Side-chain swaps in a minibinder against a bacterial transcriptional repressor

The target is a transcriptional repressor from the Bacteroidota/Chlorobiota group, or possibly one domain of it: MNLHLREQLSQAGLKITPQRIAVLESFKSAPKHPTAEQIIAQVRLKHPEIAVGTIYNILDALVEKGIITRVKTDRDIMRYDSVSEKHHHLYCSESETIADYYDDELNKMLEEYFKKKRIDNFSVEEIKLQIMGKFSNP

The starting design is a minibinder of 64 residues: QPDSDDNLVYERLDSRDRLWVLIVKPSGRANLYGPNGSVEPVTLEALLPDRRLRVRGEIFRIIQ

The two are predicted to dock like this:
């Protein structure tokens, strides 16, 4: 079940610990783009023994290694985004909300494009689109 | 060879009993997490006796 998460931690040079796995797993149960508070609540629901400070330390390390990213949608509130599944963002220009957009066909097209189109002296590691628009049914 | 997280974790409660968390990296760089989940880089002001540390005039105690 969590083999993918173990591979992410290992590839980033982070020791595999139950606490780090619990934090990464919380992204499956949390709302999209969760706040630290939401992550902490999800982790501590299943693992009440993990200190809040420890969860922040794990989040900080996961951001540093590029396993998750911080998404700023409000001056005082920081949100997080898991990069474990390739996805894009829909950005609503009207409300400034962000939604995840998963499209494996699009991802394959982008990968195939850059296999043919070689950028001189550059290795493409990731392509993340921000698709600007408006939701039809808010 | 242990490749554990080398960060130091400090905490304090403010006057309203809200938790503030400070994550200090081996490099000396630090991130301060506020009670609402805000995060910002900060500069350490002082290392104090008994595993304490001062940032922005406030005293933090180590937990890790």
């Amino acid at each position: 079940m969590n083999l993918h998460l173990r591979e992410q931690l290992s590839q980033a040079g982070l020791k595999i610990t139950p606490q780090r796995i619990a934090v990464l797993e919380s992204f499956k149960s949390a709302p999209k783009h969760p706040t630290a508070e939401q992550i902490i609540a999800q982790v501590r629901l299943k693992h009440p023994e993990i200190a809040v400070g420890t969860i922040y330390n794990i989040l900080d390390a996961l951001v540093e290694k590029g396993i998750i990213t911080r998404v700023k949608t409000d001056r005082d509130i920081m949100r997080y985004d898991s990069v474990s599944e390739k996805h894009h963002h829909l950005y609503c220009s009207e409300s400034e909300t962000i939604a995840d957009y998963y499209d494996d066909e699009l991802n394959k097209m982008l990968e195939e494009y850059f296999k043919k189109k070689r950028i001189d002296n550059f290795s493409v590691e990731e392509i993340k689109l921000q698709i600007m628009g408006k939701f039809s049914n808010p | 060879q242990p490749d554990s997280d080398d960060n130091l974790v400090y905490e304090r409660l403010d006057s309203r009993d809200r938790l503030w968390v400070l994550i200090v990296k081996p490099s000396g760089r630090a991130n301060l997490y506020g009670p609402n989940g805000s995060v910002e880089p900060v500069t350490l002001e002082a290392l104090l006796p008994d595993r304490r540390l001062r940032v922005r005039g406030e005293i933090f105690r180590i937990i890790q």

The site centres on the target helix carrying Val52, Gly53, Tyr56, Asn57, Asp60 and Glu64, flanked by Arg20 and by the strand residues Arg70 and Met78. The binder lays a β-sheet across this helix, covering it with Val9, Leu19, Val21, Ile23 and Tyr33, while its Asp5, Asn7, Lys25 and Asn31 add polar contacts. All structures and binding effects here, however plausible, are computed rather than measured.

Every swap is in the binder, and each mutant is built from and compared with the best design so far. Its swaps carry forward only if it does better.

1. Asp5Asn + Gln64Arg leaves predicted binding about the same. Asp5 forms a salt bridge with target Arg20, whereas the neutral Asn5 only brushes Arg20 and Lys15, and the new Arg64 hardly reaches target Asn57. Other contacts may compensate: binder Asp3 picks up a hydrogen bond to the backbone of target Lys15, and binder Arg29 pairs with target Glu64. The starting design stays.

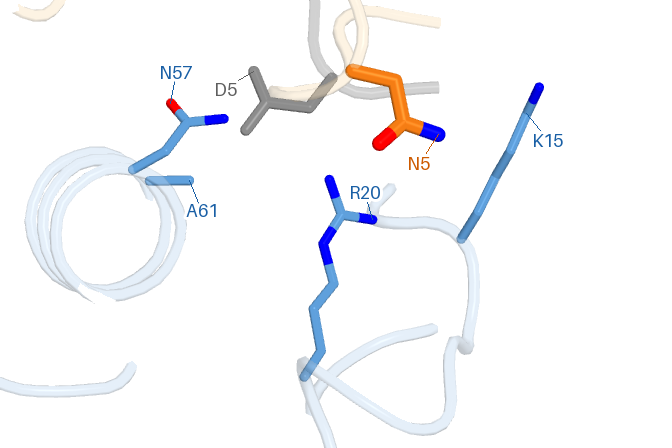
Asp5Asn beside target Lys15, Arg20, Asn57 and Ala61, with the old side chain gray, the new one orange and target residues blue. Only one of the repeated predictions is pictured each time, with dashes for its possible hydrogen bonds; the text goes by what most predictions agree on, which may be fewer bonds.

2. Asn36Arg + Val39Phe is a better predicted binder and becomes the best design so far. Asn36 has no steady partner, but Arg36 reaches from its loop to form a salt bridge with target Glu37. Phe39 lies against target Arg70 and Met78 as valine did, and an aromatic ring generally suits both a flat guanidinium group and a pliable methionine. Either swap, or both, could supply the gain.

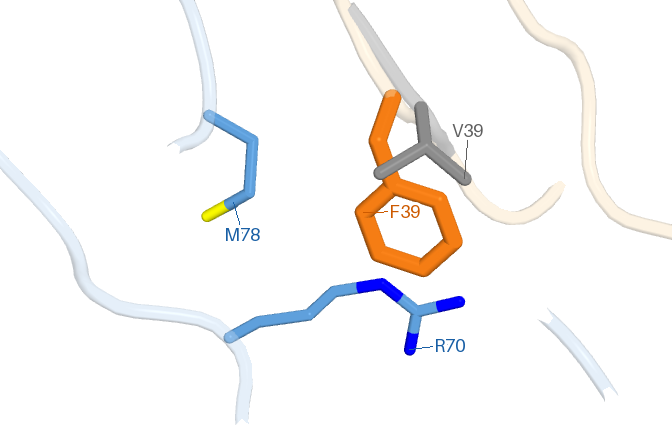
Val39Phe with target Arg70 and Met78.

3. With Leu8Glu + Gly37Asp, predicted binding is stronger, and both swaps are kept. Position 8 makes no lasting contact either way, which points to position 37. Glycine there only grazes the target. Asp37 hydrogen-bonds to target Thr35 and the backbone of Ala36 and Glu37, and its main chain bonds to that of target Met78. Backbone amides are good partners for a carboxylate, apparently good enough to outweigh the like charge of target Glu37 nearby.

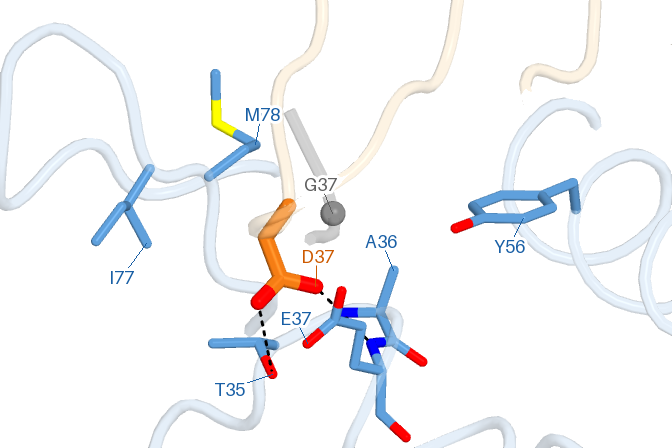
Gly37Asp among target Thr35, Ala36, Glu37, Tyr56, Ile77 and Met78.

4. Asp37His + Ser38Lys underperforms in silico. Histidine removes the charge repulsion, hydrogen-bonds to target Glu37 and keeps the main-chain link to Met78, but it gives up the bonds to target Thr35 and the Ala36 backbone. Lys38, like the serine, scarcely meets target Asp76. The aspartate's hydrogen bonds seem to be worth more than relief from a neighbouring negative charge.

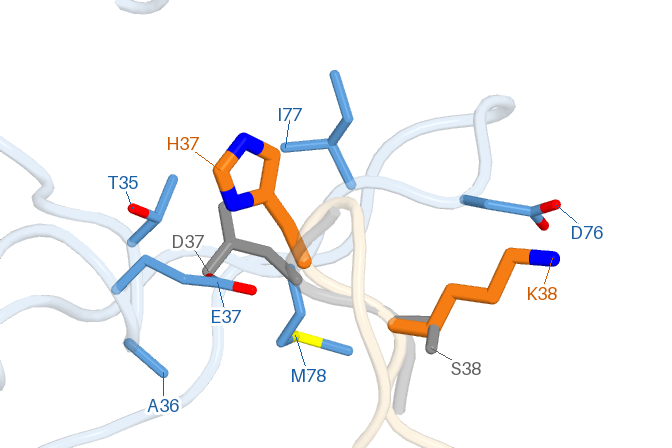
Asp37His and Ser38Lys with target Thr35, Ala36, Glu37, Asp76 and Met78.

5. Ile23Asn + Pro35Asn is a far poorer predicted binder. The mutant cannot be placed reliably on the target, so only the old contacts can guide us. Ile23 sits centrally against target Tyr56, Asn57 and Asp60, while Pro35 just skims target Glu37. Putting a polar amide into that central packing is the likelier problem, although losing the proline could also alter the binder's third strand.

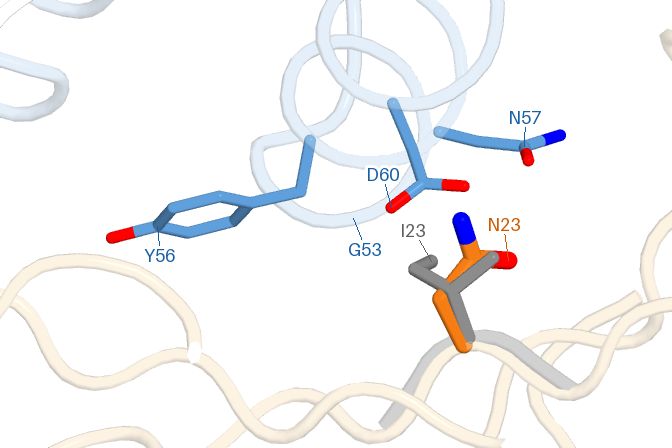
Ile23Asn, laid onto the earlier design's pose, with target Gly53, Tyr56, Asn57 and Asp60.

6. Asp5Pro + Asp37Glu weakens predicted binding. The glutamate still reaches target Thr35 and the backbone of Ala36 and Glu37, but the main-chain bond to target Met78 goes, as does the backbone bond between binder Arg36 and target Glu37. Fitting in an extra methylene probably displaces the strand. Pro5 gives up only a faint contact with target Arg20, though it may also constrain its loop.

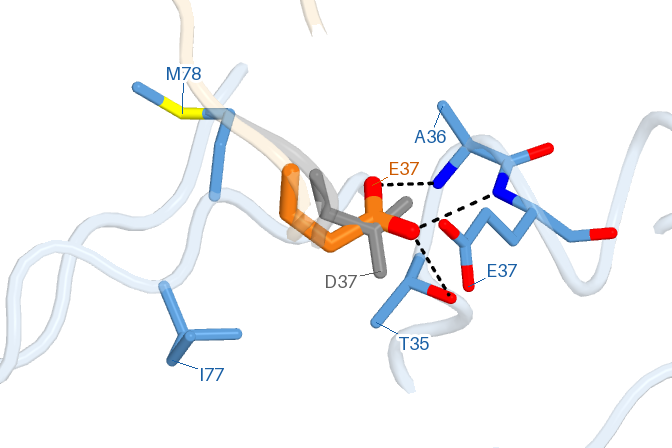
Asp37Glu with target Thr35, Ala36, Glu37, Ile77 and Met78.

7. The triple mutant Ser4Asp + Asp37Gly + Ala46Glu is a poorer predicted binder. Asp4 gains a salt bridge to target Arg20, a backbone hydrogen bond with Asn57 and contact with Ala61, while position 46 stays out of the interface. Returning to glycine, however, dismantles the network around target Thr35 and Met78. That loss plausibly outweighs anything Asp4 offers.

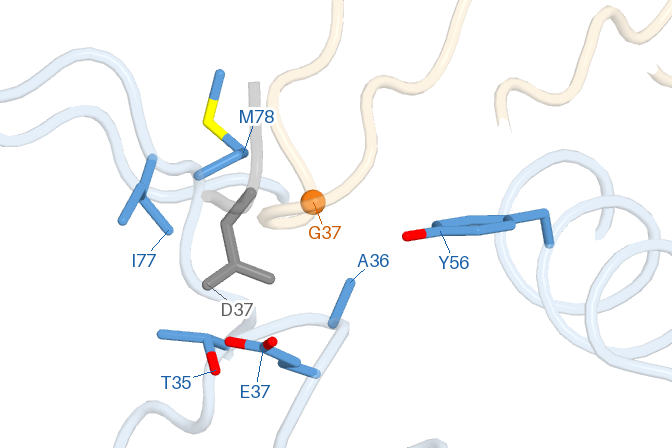
Asp37Gly beside target Thr35, Ala36, Glu37, Tyr56 and Met78.

8. Tyr33Phe + Ser38Trp underperforms the best design so far in silico. Phe33 still rests on target Tyr56, but without the hydroxyl it cannot hydrogen-bond to target Asp60 and Arg70, and its packing against Asp60 goes too. Trp38 finds no stable partner despite its size. The tyrosine's polar tip therefore appears to contribute alongside its ring.

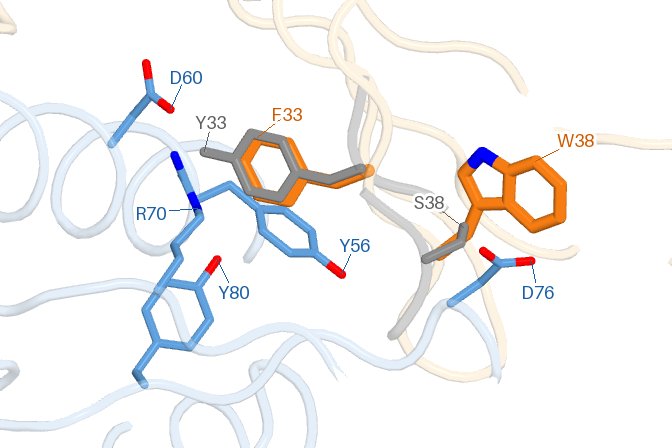
Tyr33Phe and Ser38Trp with target Tyr56, Asp60, Arg70, Asp76 and Tyr80.

9. Predicted binding is weaker for Arg36Asn + Phe39Tyr, and the contacts do not readily explain why. Asn36 keeps the backbone bond to target Glu37, and Tyr39 stays against target Arg70 and Met78, even adding a hydrogen bond to Arg70. Binder Tyr33 does lose its packing against target Asp60, and a positive charge disappears near two acidic side chains. Either might matter.

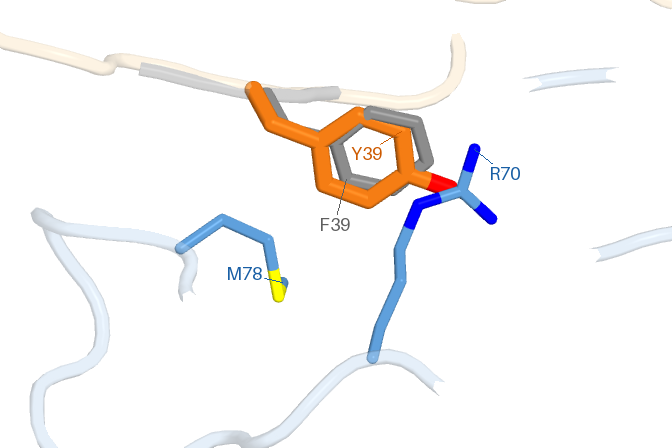
Phe39Tyr with target Arg70 and Met78.

10. Ser4Asp + Asp50Asn + Ile63Thr outperforms the best design so far in silico and takes its place. Ser4 only brushes the target, whereas Asp4 again pairs with target Arg20, makes a backbone hydrogen bond with Asn57 and leans on Ala61, this time with binder Asp37 intact. Neither Asn50 nor Thr63 holds a steady contact, so Asp4 is the likeliest contributor, though it is not tested alone.

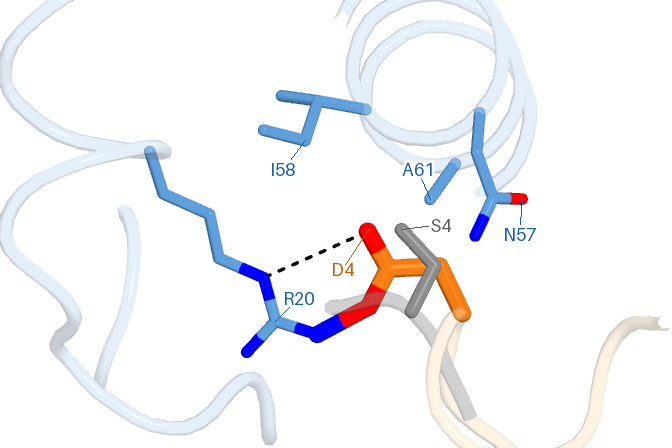
Ser4Asp with target Arg20, Asn57, Ile58 and Ala61.

11. For Asp4Ser + Asp5Ser + Lys25Tyr, predicted binding is far weaker. In the best design so far, both aspartates form salt bridges with target Arg20, and Asp5 also reaches Lys15. The serines lose these, although Ser4 hydrogen-bonds to Arg20 and binder Asp3 steps in to pair with it. Tyr25 touches target Asp60 and Glu64 and hydrogen-bonds to Asp60, but cannot replace the lysine's salt bridges to both. Charge pairing thus suffers in two places at once.

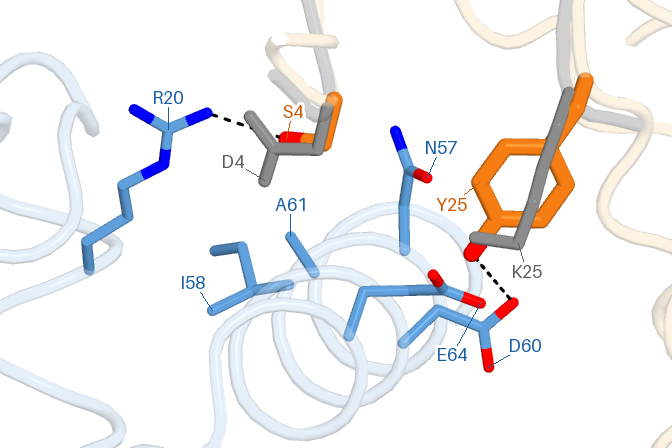
Asp4Ser and Lys25Tyr with target Arg20, Asn57, Asp60, Ala61 and Glu64.

12. Asp4Ser + Asp5Ser, with Lys25 left in place, underperforms in silico, though less severely. The loop loses the same salt bridges to target Lys15 and Arg20, binder Asp3 again steps in, and binder Arg29 lets go of target Glu64. This basic patch seems to prefer carboxylates to hydroxyls. Since this mutant differs from the previous one only at position 25, the extra penalty there belongs to Lys25Tyr.

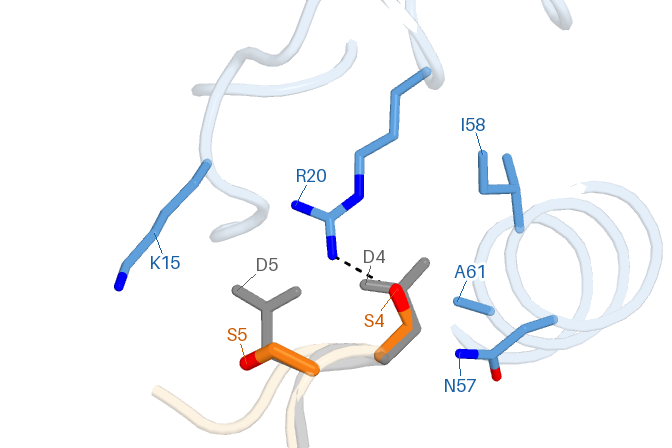
Asp4Ser and Asp5Ser with target Lys15, Arg20, Asn57 and Ala61.

13. Leu19Lys + Phe39Gln is a much poorer predicted binder, with no dependable model of the complex. Leu19 normally covers target Val52, and Phe39 covers target Arg70 and Met78. Both swaps put polar groups where nonpolar surfaces met, presumably making it costlier to exclude water. Their shares of the damage cannot be separated.

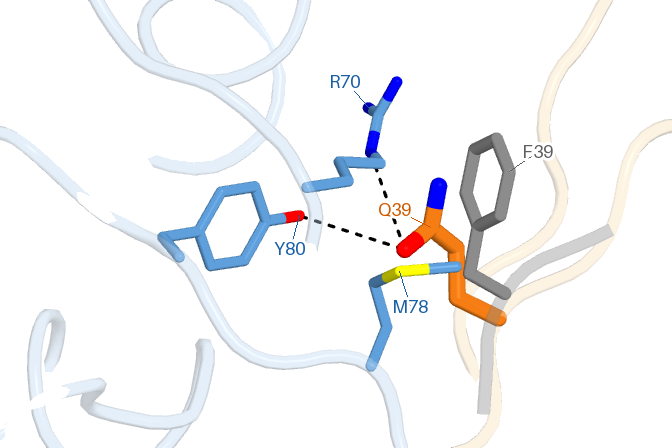
Phe39Gln with target Arg70, Met78 and Tyr80.

14. Asp5Thr + Ser27Asp gives stronger predicted binding, and both swaps carry forward. Thr5 surrenders the salt bridges to target Lys15 and Arg20 and makes only glancing contacts, while position 27 has no steady partner before or after. Binder Asp4, however, now settles against target Leu14 and hydrogen-bonds to the Lys15 backbone while still holding Arg20. One well-seated aspartate may serve this loop better than two side by side.

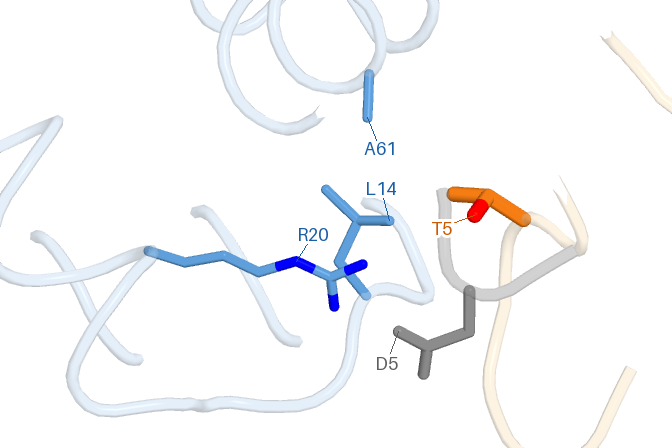
Asp5Thr, with the parent binder laid onto the mutant's pose, beside target Leu14, Arg20 and Ala61.

15. Asp4Val + Glu11Asp + Phe39Ser underperforms by a wide margin in silico, and its position on the target is uncertain. Valine cannot reproduce the polar contacts of Asp4 with target Lys15 and Arg20, and serine is probably too small to cover target Arg70 and Met78. Glu11 only grazes target Gly53, so shortening it is the least suspicious change.

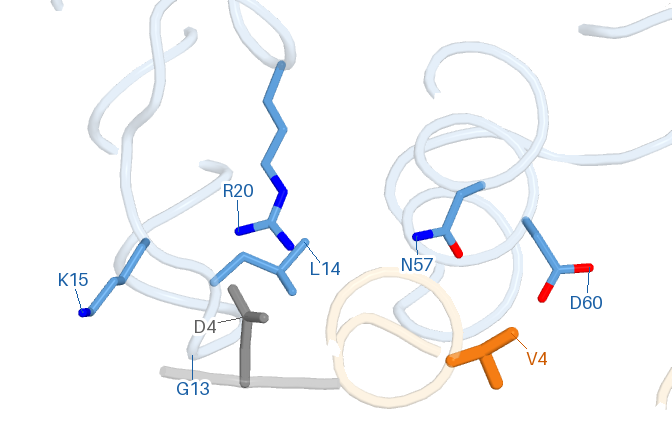
Asp4Val, laid onto the earlier design's pose, with target Gly13, Leu14, Lys15 and Arg20.

16. Asn7Leu + Ile23Leu makes predicted binding far weaker and leaves no trustworthy binding geometry. Leucine at position 7 lacks the amide suited to the hydrogen bond with target Asn57. At position 23 it preserves hydrophobicity but moves the branch point, which may spoil the fit against target Tyr56, Asn57 and Asp60. Isoleucine also generally suits a β-strand better. Either swap could be responsible.

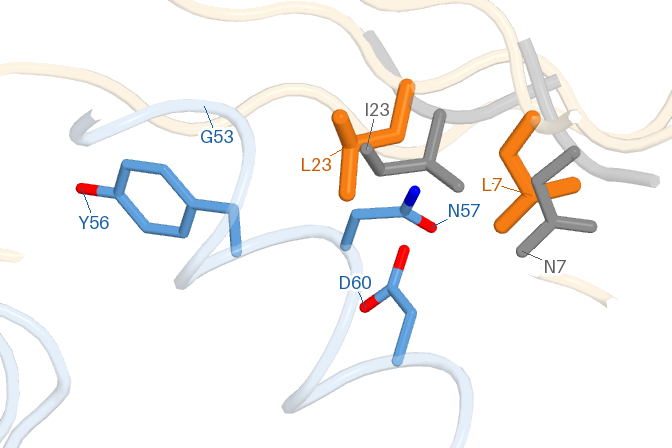
Ile23Leu and Asn7Leu with target Gly53, Tyr56, Asn57 and Asp60.

17. Lys25Asp + Phe39Met is a far poorer predicted binder and cannot be positioned with confidence. The charge reversal would set a carboxylate beside target Asp60 and Glu64, turning attraction into repulsion. Methionine remains hydrophobic but lacks the flat ring that lay against target Arg70 and Met78. Given the cost of Lys25Tyr, the reversal is a strong suspect, though both swaps may contribute.

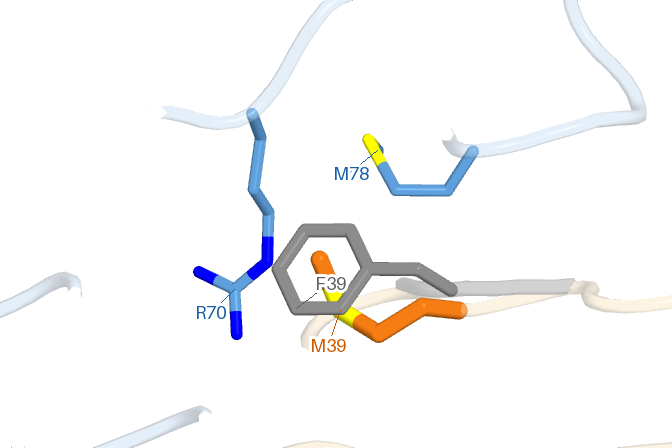
Phe39Met with target Arg70 and Met78.

18. With Lys25Ile + Asp37Glu, predicted binding is much weaker. Ile25 hardly reaches target Asp60, and the salt bridges to Asp60 and Glu64 are gone. Glutamate at binder position 37 behaves as before, holding target Thr35 but losing the main-chain bond to Met78. The drop is larger than in mutant 6, consistent with an added cost for removing the lysine, although the backgrounds differ.

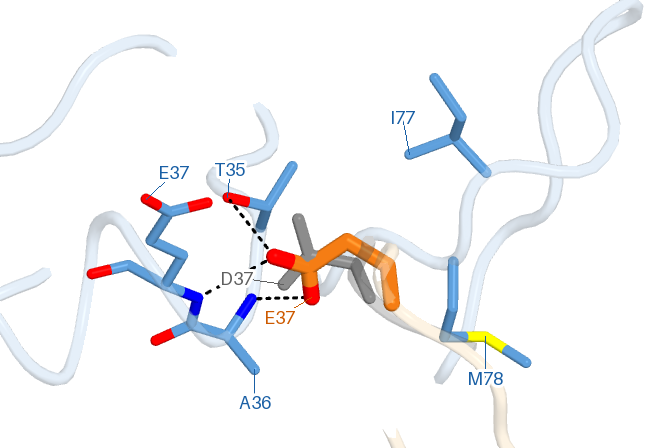
Asp37Glu among target Thr35, Ala36, Glu37, Ile77 and Met78.

The best design overall is mutant 14, a far better predicted binder than the start, with a confidently modelled interface: QPDDTDNEVYERLDSRDRLWVLIVKPDGRANLYGPRDSFEPVTLEALLPNRRLRVRGEIFRITQ

It carries Ser4Asp + Asp5Thr + Leu8Glu + Ser27Asp + Asn36Arg + Gly37Asp + Val39Phe + Asp50Asn + Ile63Thr. Of these, Glu8, Asp27, Asn50 and Thr63 make no steady target contact and may simply be passengers.

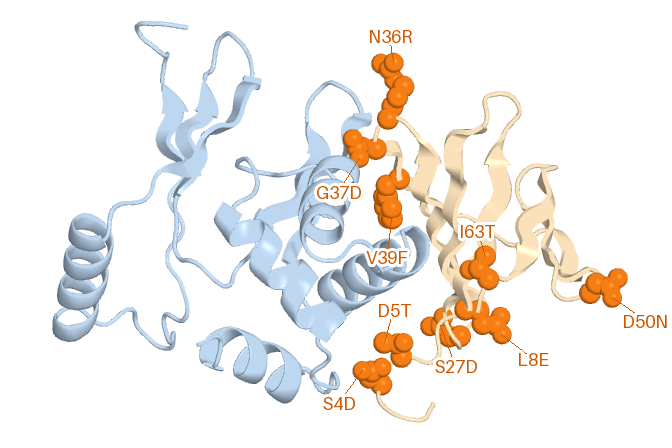
The whole final complex, with the target pale blue, the binder pale orange and side chains that differ from the start as orange spheres.

The predictions favor a hydrophobic sheet face over the target helix, with binder Val9, Leu19, Val21 and Ile23 covering target Val52, Gly53, Tyr56 and Asn57. Around it, binder Asn7 bonds to target Asn57, Asn31 to target Asp60, and Tyr33 to target Asp60 and Arg70. They also favor matched charges: Lys25, supported by Arg29, faces the target's acidic Asp60 and Glu64, while Asp4 meets target Arg20. Position 5 need not be acidic. On the binder's fourth strand, the preferred residues are a short carboxylate at 37, which reaches target Thr35 and the adjoining backbone while preserving the main-chain bond to Met78, and phenylalanine at 39 against target Arg70 and Met78, with Arg36 in the preceding loop.

The clearest things to avoid are removing the positive charge at 25 and replacing Asp37 with glycine, histidine or glutamate. Polar residues at 19, 23 or 39, and the loss of polar groups at 4, 7 or 33, also accompany weaker predicted binding, though always alongside other swaps. Even conservative changes deserve caution at these positions, where the predictions appear to favor a particular length and shape as well as a chemical class.